Substitutions in a minibinder against a DUF4145 domain

The target is a DUF4145 domain-containing protein from Berkelbacteria bacterium, possibly just one domain of it: MMKFLLGLLGFKSRSNFKKVDWLAVDVKLRQFNQMSLSADQATKKQLLIQADNLVDQILKQSSTRGQTMGERLKALRSILPSKLYSRLWQAHIKRNELVHESDSFVADWEIQKHLQSFKEAIEYLRGR

The starting binder is a 64-residue miniprotein: MENELEELLDELEIAAELAEEYFEDAFEELAEKNGGGNFTEEEIEEIIDEAIEKGLRDADYLFI

In silico complex, binder last:
Amino acid sequence: MMKFLLGLLGFKSRSNFKKVDWLAVDVKLRQFNQMSLSADQATKKQLLIQADNLVDQILKQSSTRGQTMGERLKALRSILPSKLYSRLWQAHIKRNELVHESDSFVADWEIQKHLQSFKEAIEYLRGR
Amino acid sequence: MENELEELLDELEIAAELAEEYFEDAFEELAEKNGGGNFTEEEIEEIIDEAIEKGLRDADYLFI
Repeated sequence: MMKFLLGLLGFKSRSNFKKVDWLAVDVKLRQFNQMSLSADQATKKQLLIQADNLVDQILKQSSTRGQTMGERLKALRSILPSKLYSRLWQAHIKRNELVHESDSFVADWEIQKHLQSFKEAIEYLRGR
Repeated sequence: MENELEELLDELEIAAELAEEYFEDAFEELAEKNGGGNFTEEEIEEIIDEAIEKGLRDADYLFI
């Protein structure tokens, strides 16, 4: 069946990260560094939202399968080292919490942790 | 339906992977605290229970 065949192919060979506009990614990463200097919580929350969106833009440009970012992240299971995959999910989960929960709060250490997770995932995909 | 079961299985798979990471982190932290340490059965069970709870809570936020 189609699902069985996709499982046998190991999905990890279907994405092409060379198709990504890495110059545009670098512009965004520099913008995130500037935003991270802000003391203001609203800017830090927006930083995590934008870093999450950047990862998803990378996945879309690479033709990674899935209709939502969560589905595209599942496709990275066979590509990323297991600890990085889990940390990327934790960062995405925090973004979903910030977007979907009124009055959500994120501590400064959480912002830095998750921003680093997004950056490490992006750099890993760049080297693929 | 097949899609609903597949989504549930995906959620459980990811939740289990997150719980494994939470357990590993908590175990490392306890080992550092105890000097490389002796763990009681209750300490290990508590870490396992907390890791599973965190992973299942996280599952609510995976695909939203």

The site is mostly helical. The binder's first helix faces target Lys74, Arg77, Lys83, Ser86, Trp89 and Gln90, while its second helix and terminal loop reach target Gly70, Trp89, Ile93, Asn96, Glu97, His100 and Glu101. Below, residues numbered 70 or higher belong to the target, and the rest to the binder.

All structures and effects on binding come from a prediction model, and none has been measured. Each trial modifies the baseline, meaning the best design so far, and is compared with it.

Trial 1. Glu17 to Asp, Glu21 to Leu and Arg57 to His alter three residues that form salt bridges, with target Arg77, Lys83 and Glu97 respectively. Predicted affinity is about the same, and the baseline stays. Asp17 keeps its bridge, Leu21 lies against Ser86 and Arg87, and His57 only grazes Glu97. Gains and losses may cancel here.

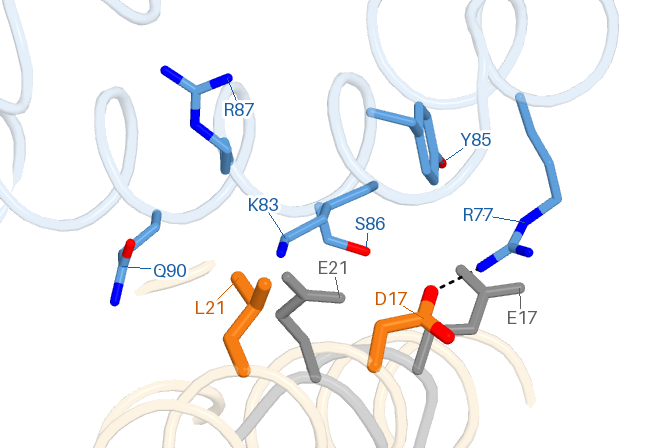
Glu21 to Leu and Glu17 to Asp near target Arg77, Lys83, Ser86 and Arg87, with old side chains gray, new ones orange and target residues blue. The close-ups each come from a single predicted structure, whose polar contacts are dashed; the text goes by what most predictions agree on, which may be fewer bonds.

Trial 2. Glu7 to Lys, Ile14 to Val and Arg57 to His come together. Glu7 has no lasting contact, Ile14 rests on target Lys74 and Trp89, and Arg57 pairs with Glu97. The variant is predicted to bind more tightly and becomes the baseline. Val14 keeps both contacts, His57 hydrogen-bonds to Glu97, and Lys7 stays clear of the target. Glu13 gains a bridge to Lys74 and Leu18 reaches Trp89, so the smaller valine may let the helix settle differently, though its effect is not isolated.

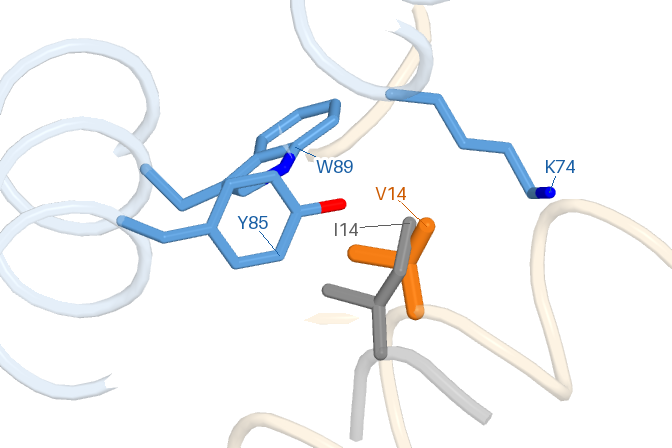
Ile14 to Val beside target Lys74, Tyr85 and Trp89.

Trial 3. Glu17 to Asp shortens the partner of target Arg77, and Glu24 to Ser replaces a residue that just brushes Lys83. Predicted affinity is higher, and both substitutions are kept. Asp17 preserves the bridge, Ser24 still brushes Lys83, and Glu28 now pairs with that lysine. The added charge pair may explain the gain.

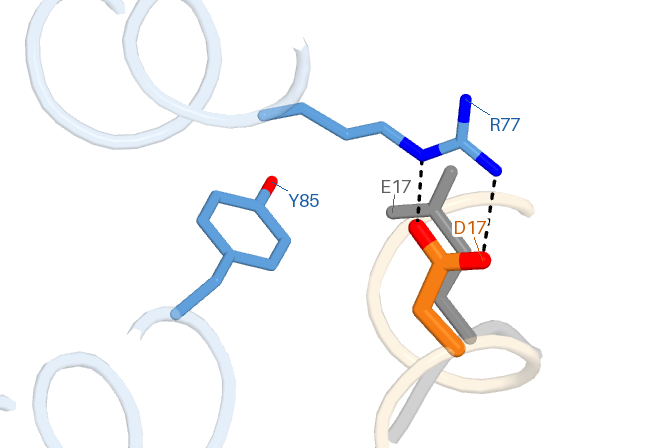
Glu17 to Asp beside target Arg77 and Tyr85.

Trial 4. Val14 to Ile restores the original residue against target Lys74 and Trp89, while Phe63 to Thr removes a ring touching Gly70, Glu71 and Trp89. This design is predicted to bind far more weakly and is dropped. The model cannot place it reliably. Lost packing around Trp89 is one possibility, but neither substitution can be singled out.

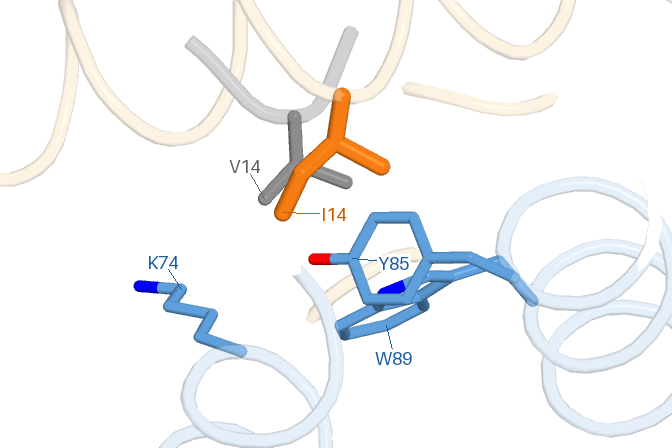
Val14 to Ile beside target Lys74, Tyr85 and Trp89.

Trial 5. Glu21 to Leu is tried alone. The glutamate bridges to target Lys83, hydrogen-bonds to Ser82 and touches Ser86. Predicted affinity is far lower, so the baseline stands. No dependable binding arrangement emerges. Leucine cannot make those polar bonds, yet trial 1 included it with no net penalty, which suggests that the rest of the binder influences the cost.

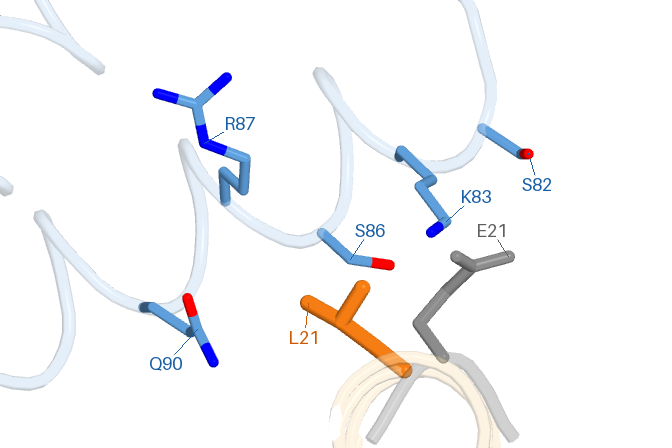
Glu21 to Leu near target Ser82, Lys83, Ser86 and Arg87.

Trial 6. Glu2 to Tyr and Glu6 to Asp change the start of the first helix, where neither residue holds a steady contact. The variant is predicted to bind more weakly and is set aside. Tyr2 skims target Glu71, and Asp6 makes no lasting contact. Farther off, Glu28 loses its bridge to Lys83 and His57 its hydrogen bond to Glu97, perhaps because the whole binder shifts.

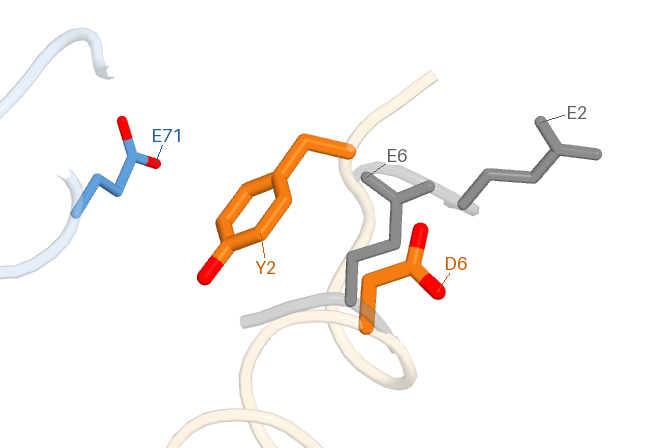
Glu2 to Tyr and Glu6 to Asp with target Glu71, the old binder being overlaid on the new pose.

Trial 7. Glu28 to Lys reverses the charge paired with target Lys83, and Phe63 to Tyr adds a hydroxyl to the ring against Gly70, Glu71 and Trp89. Predicted affinity falls sharply, and neither is kept. The binder's placement becomes uncertain. Repulsion between the lysines or a poorly accommodated hydroxyl could be responsible.

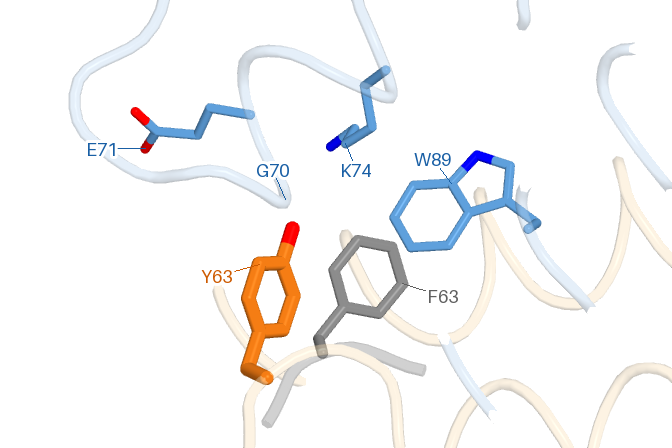
Phe63 to Tyr near target Gly70, Glu71, Lys74 and Trp89.

Trial 8. Asp49 to Ala changes a residue in the second helix with no steady target contact. The design is predicted to bind more tightly and becomes the baseline. Ala49 is also off the interface, but Lys54 and Asp58 now hydrogen-bond to target Gln90, which Tyr22 leaves, and Asp17 touches Tyr85. Alanine favors helices more than aspartate does, so it may steady the segment carrying those new bonds.

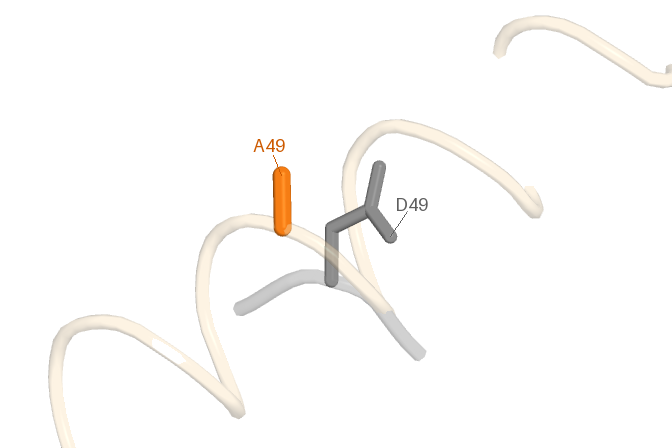
Asp49 to Ala, with no target residue close enough to draw.

Trial 9. Phe23 to Val and Gly55 to Val alter one position in each helix, neither in regular contact with the target. Predicted affinity is higher, and both are carried forward. The valines stay off the interface. Tyr22 returns to target Gln90, while Asp17 and Leu18 lose some packing. These contacts do not explain the gain, which might come from a better fit between the binder's own helices.

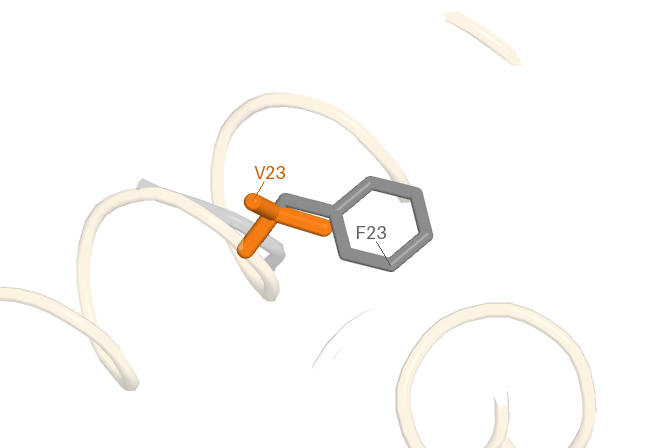
Phe23 to Val, with no target residue close enough to draw.

Trial 10. Tyr22 to Ile replaces a ring lying against target Gln90, and Leu62 to Tyr enlarges a residue touching Trp89 and Ile93. The result is predicted to bind much more weakly and is discarded. Ile22 loses Gln90, Tyr62 touches only Ile93, and Tyr61 comes away from Ile93. Isoleucine may be too short for its position, or tyrosine too bulky for the loop.

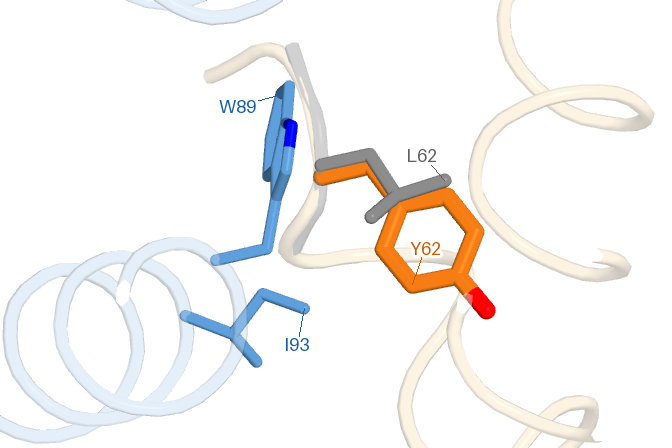
Leu62 to Tyr beside target Trp89 and Ile93.

Trial 11. Glu13 to Asp shortens an acid bridging target Lys74 and Arg77, and Glu21 to Lys reverses the charge paired with Lys83. Predicted affinity is lower, and the baseline holds. Asp13 reaches only Lys74. Lys21 lies along Ser86 and Arg87 and hydrogen-bonds to Gln90, while Asp25 loses its own bridge to Lys83. Poorer charge matching with this basic surface is a plausible cause.

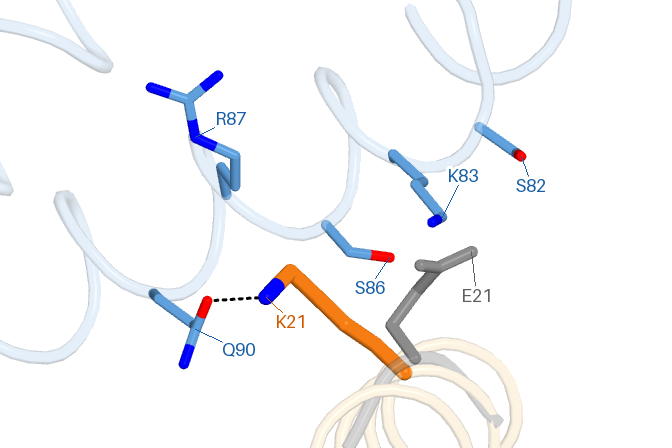
Glu21 to Lys near target Lys83, Ser86, Arg87 and Gln90.

Trial 12. Glu21 to Leu is tried alone again, now with Val23, Ala49 and Val55 present. The glutamate still contacts target Ser82, Lys83 and Ser86. Predicted affinity is essentially unchanged, so the baseline stays. Leu21 rests on Ser86 and Arg87, Leu18 moves from Ser86 to Gln90, and Ser24 hydrogen-bonds to Lys83, perhaps offsetting the lost polar bonds. The contrast with trial 5 suggests that residues outside the interface can alter what it tolerates.

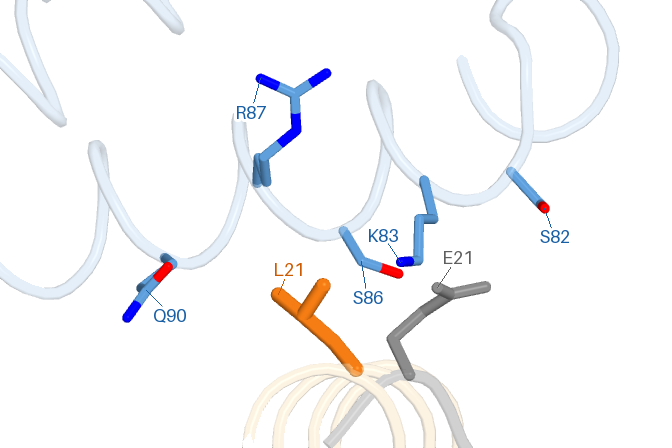
Glu21 to Leu near target Lys83, Ser86, Arg87 and Gln90.

Trial 13. Asn3 to Asp changes a residue with no steady contact, and Asp25 to Leu removes a salt bridge to target Lys83. The variant is predicted to bind more weakly and is not kept. Neither new residue engages the target, and Glu21 no longer packs against Lys83. The lost bridge is the likelier cause, though it is not tested alone.

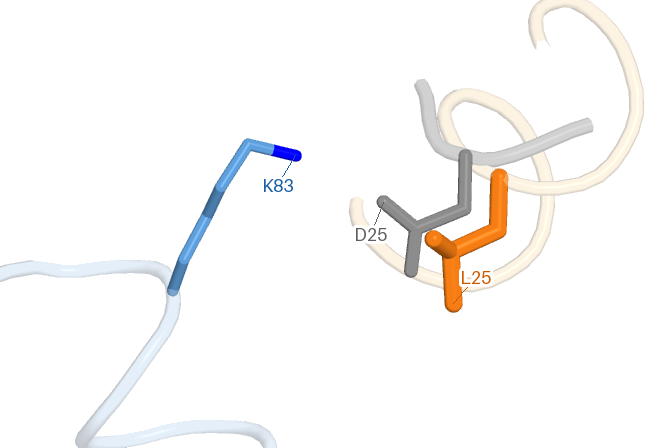
Asp25 to Leu near target Lys83.

Trial 14. Tyr61 to Val replaces a residue that touches target Ile93, Asn96, Glu97 and Glu101, with a backbone hydrogen bond to Asn96 and another hydrogen bond to Glu101. Predicted affinity is far lower, and the tyrosine stays. The model finds no convincing placement. Valine lacks both the broad ring and the hydroxyl, so it probably cannot span this patch.

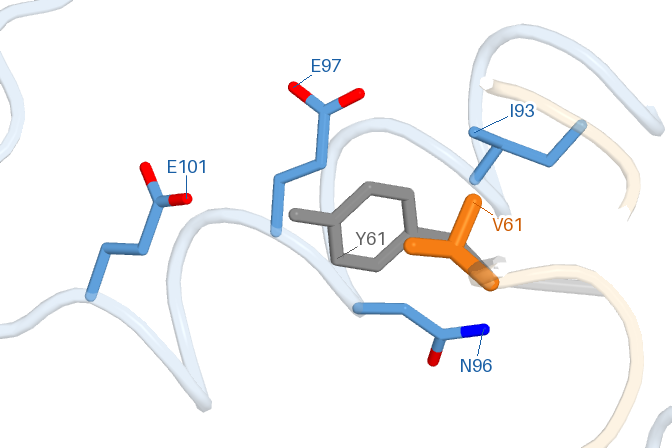
Tyr61 to Val near target Ile93, Asn96, Glu97 and Glu101.

Trial 15. Tyr22 to Lys removes the ring against target Gln90, and Glu28 to Ile removes an acid paired with Lys83. This design is predicted to bind far more weakly and is dropped. Its position on the target is uncertain. As in trials 7 and 10, losing Glu28 or Tyr22 accompanies a large decline, suggesting that they matter, although neither is changed alone.

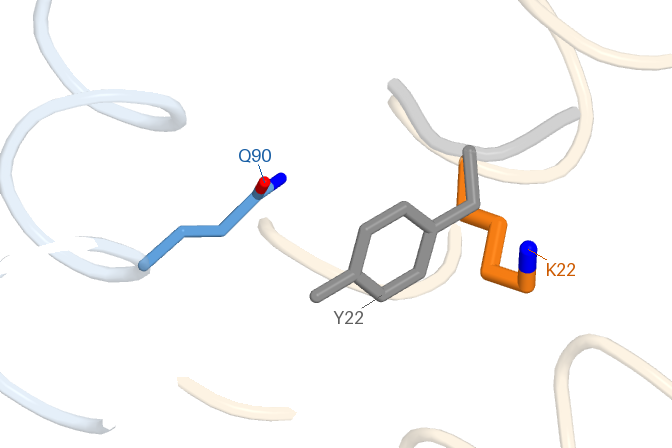
Tyr22 to Lys near target Gln90.

Trial 16. Glu21 to Leu joins Leu62 to Ile and Phe63 to Thr. Glu21 contacts target Ser82, Lys83 and Ser86, Leu62 touches Trp89 and Ile93, and Phe63 touches Gly70 and Trp89. Predicted affinity is higher, and all three are kept. Leu21 packs against Lys83, Ser86 and Arg87, Ile62 retains Ile93, and Thr63 makes only glancing contacts. Ile64 now reaches Glu71 and Trp89. Since Leu21 alone is neutral on this baseline, the loop changes probably contribute, perhaps by letting Ile64 take over the ring's packing role.

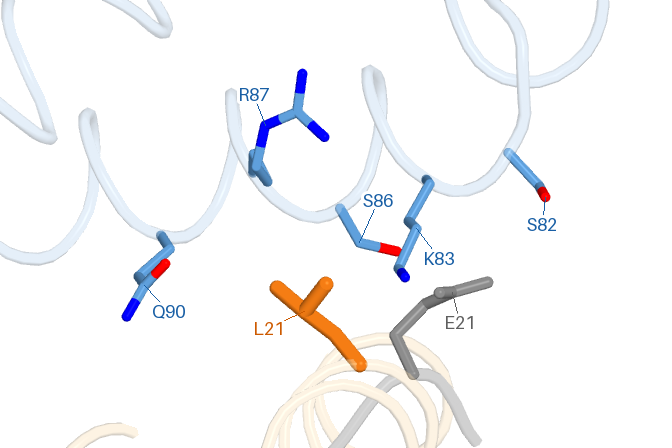
Glu21 to Leu near target Lys83, Ser86, Arg87 and Gln90.

The design from trial 16 is the best overall, with a confidently modelled interface and far higher predicted affinity than the start: MENELEKLLDELEVAADLAELYVSDAFEELAEKNGGGNFTEEEIEEIIAEAIEKVLHDADYITI

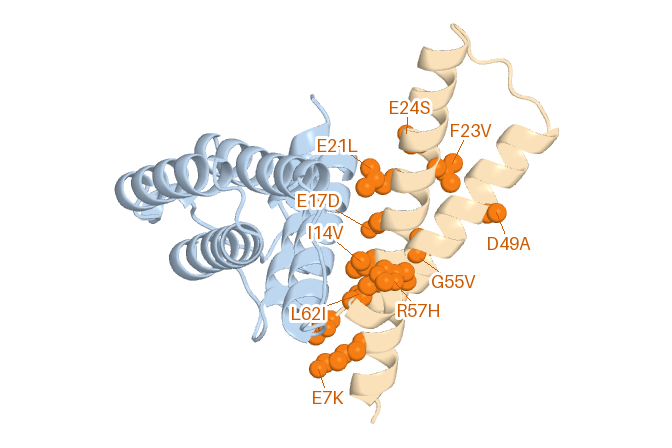
The final complex, with the target pale blue, the binder pale orange and side chains that differ from the start as orange spheres.

The predictions favor an acidic first helix facing the target's basic residues: Asp10 for Lys74, Glu13 and Asp17 for Arg77, and Asp25 and Glu28 for Lys83, supported by a hydrogen bond from Ser24. Between them, they favor nonpolar packing from Val14 on Trp89 and from Leu18 and Tyr22 on Gln90. Position 21 can take glutamate or, depending on the rest of the binder, leucine.

At the other end, Tyr61 has the clearest individual support, spreading its ring and hydrogen bonds across target Asn96 to Glu101. His57 offers a hydrogen bond to Glu97, and the aliphatic Ile62 and Ile64 cover Ile93 and Trp89. Away from the interface, the predictions favor Ala49 and the pair Val23 and Val55.

They argue against shrinking Tyr61 to valine and, less directly, against replacing Tyr22, removing the acids at 25 and 28, placing lysine opposite Lys83, or putting tyrosine at 62 or 63. Because Leu21 and Thr63 each appear in both a much weaker predicted binder and the best one, a substitution is best judged in the sequence that will carry it.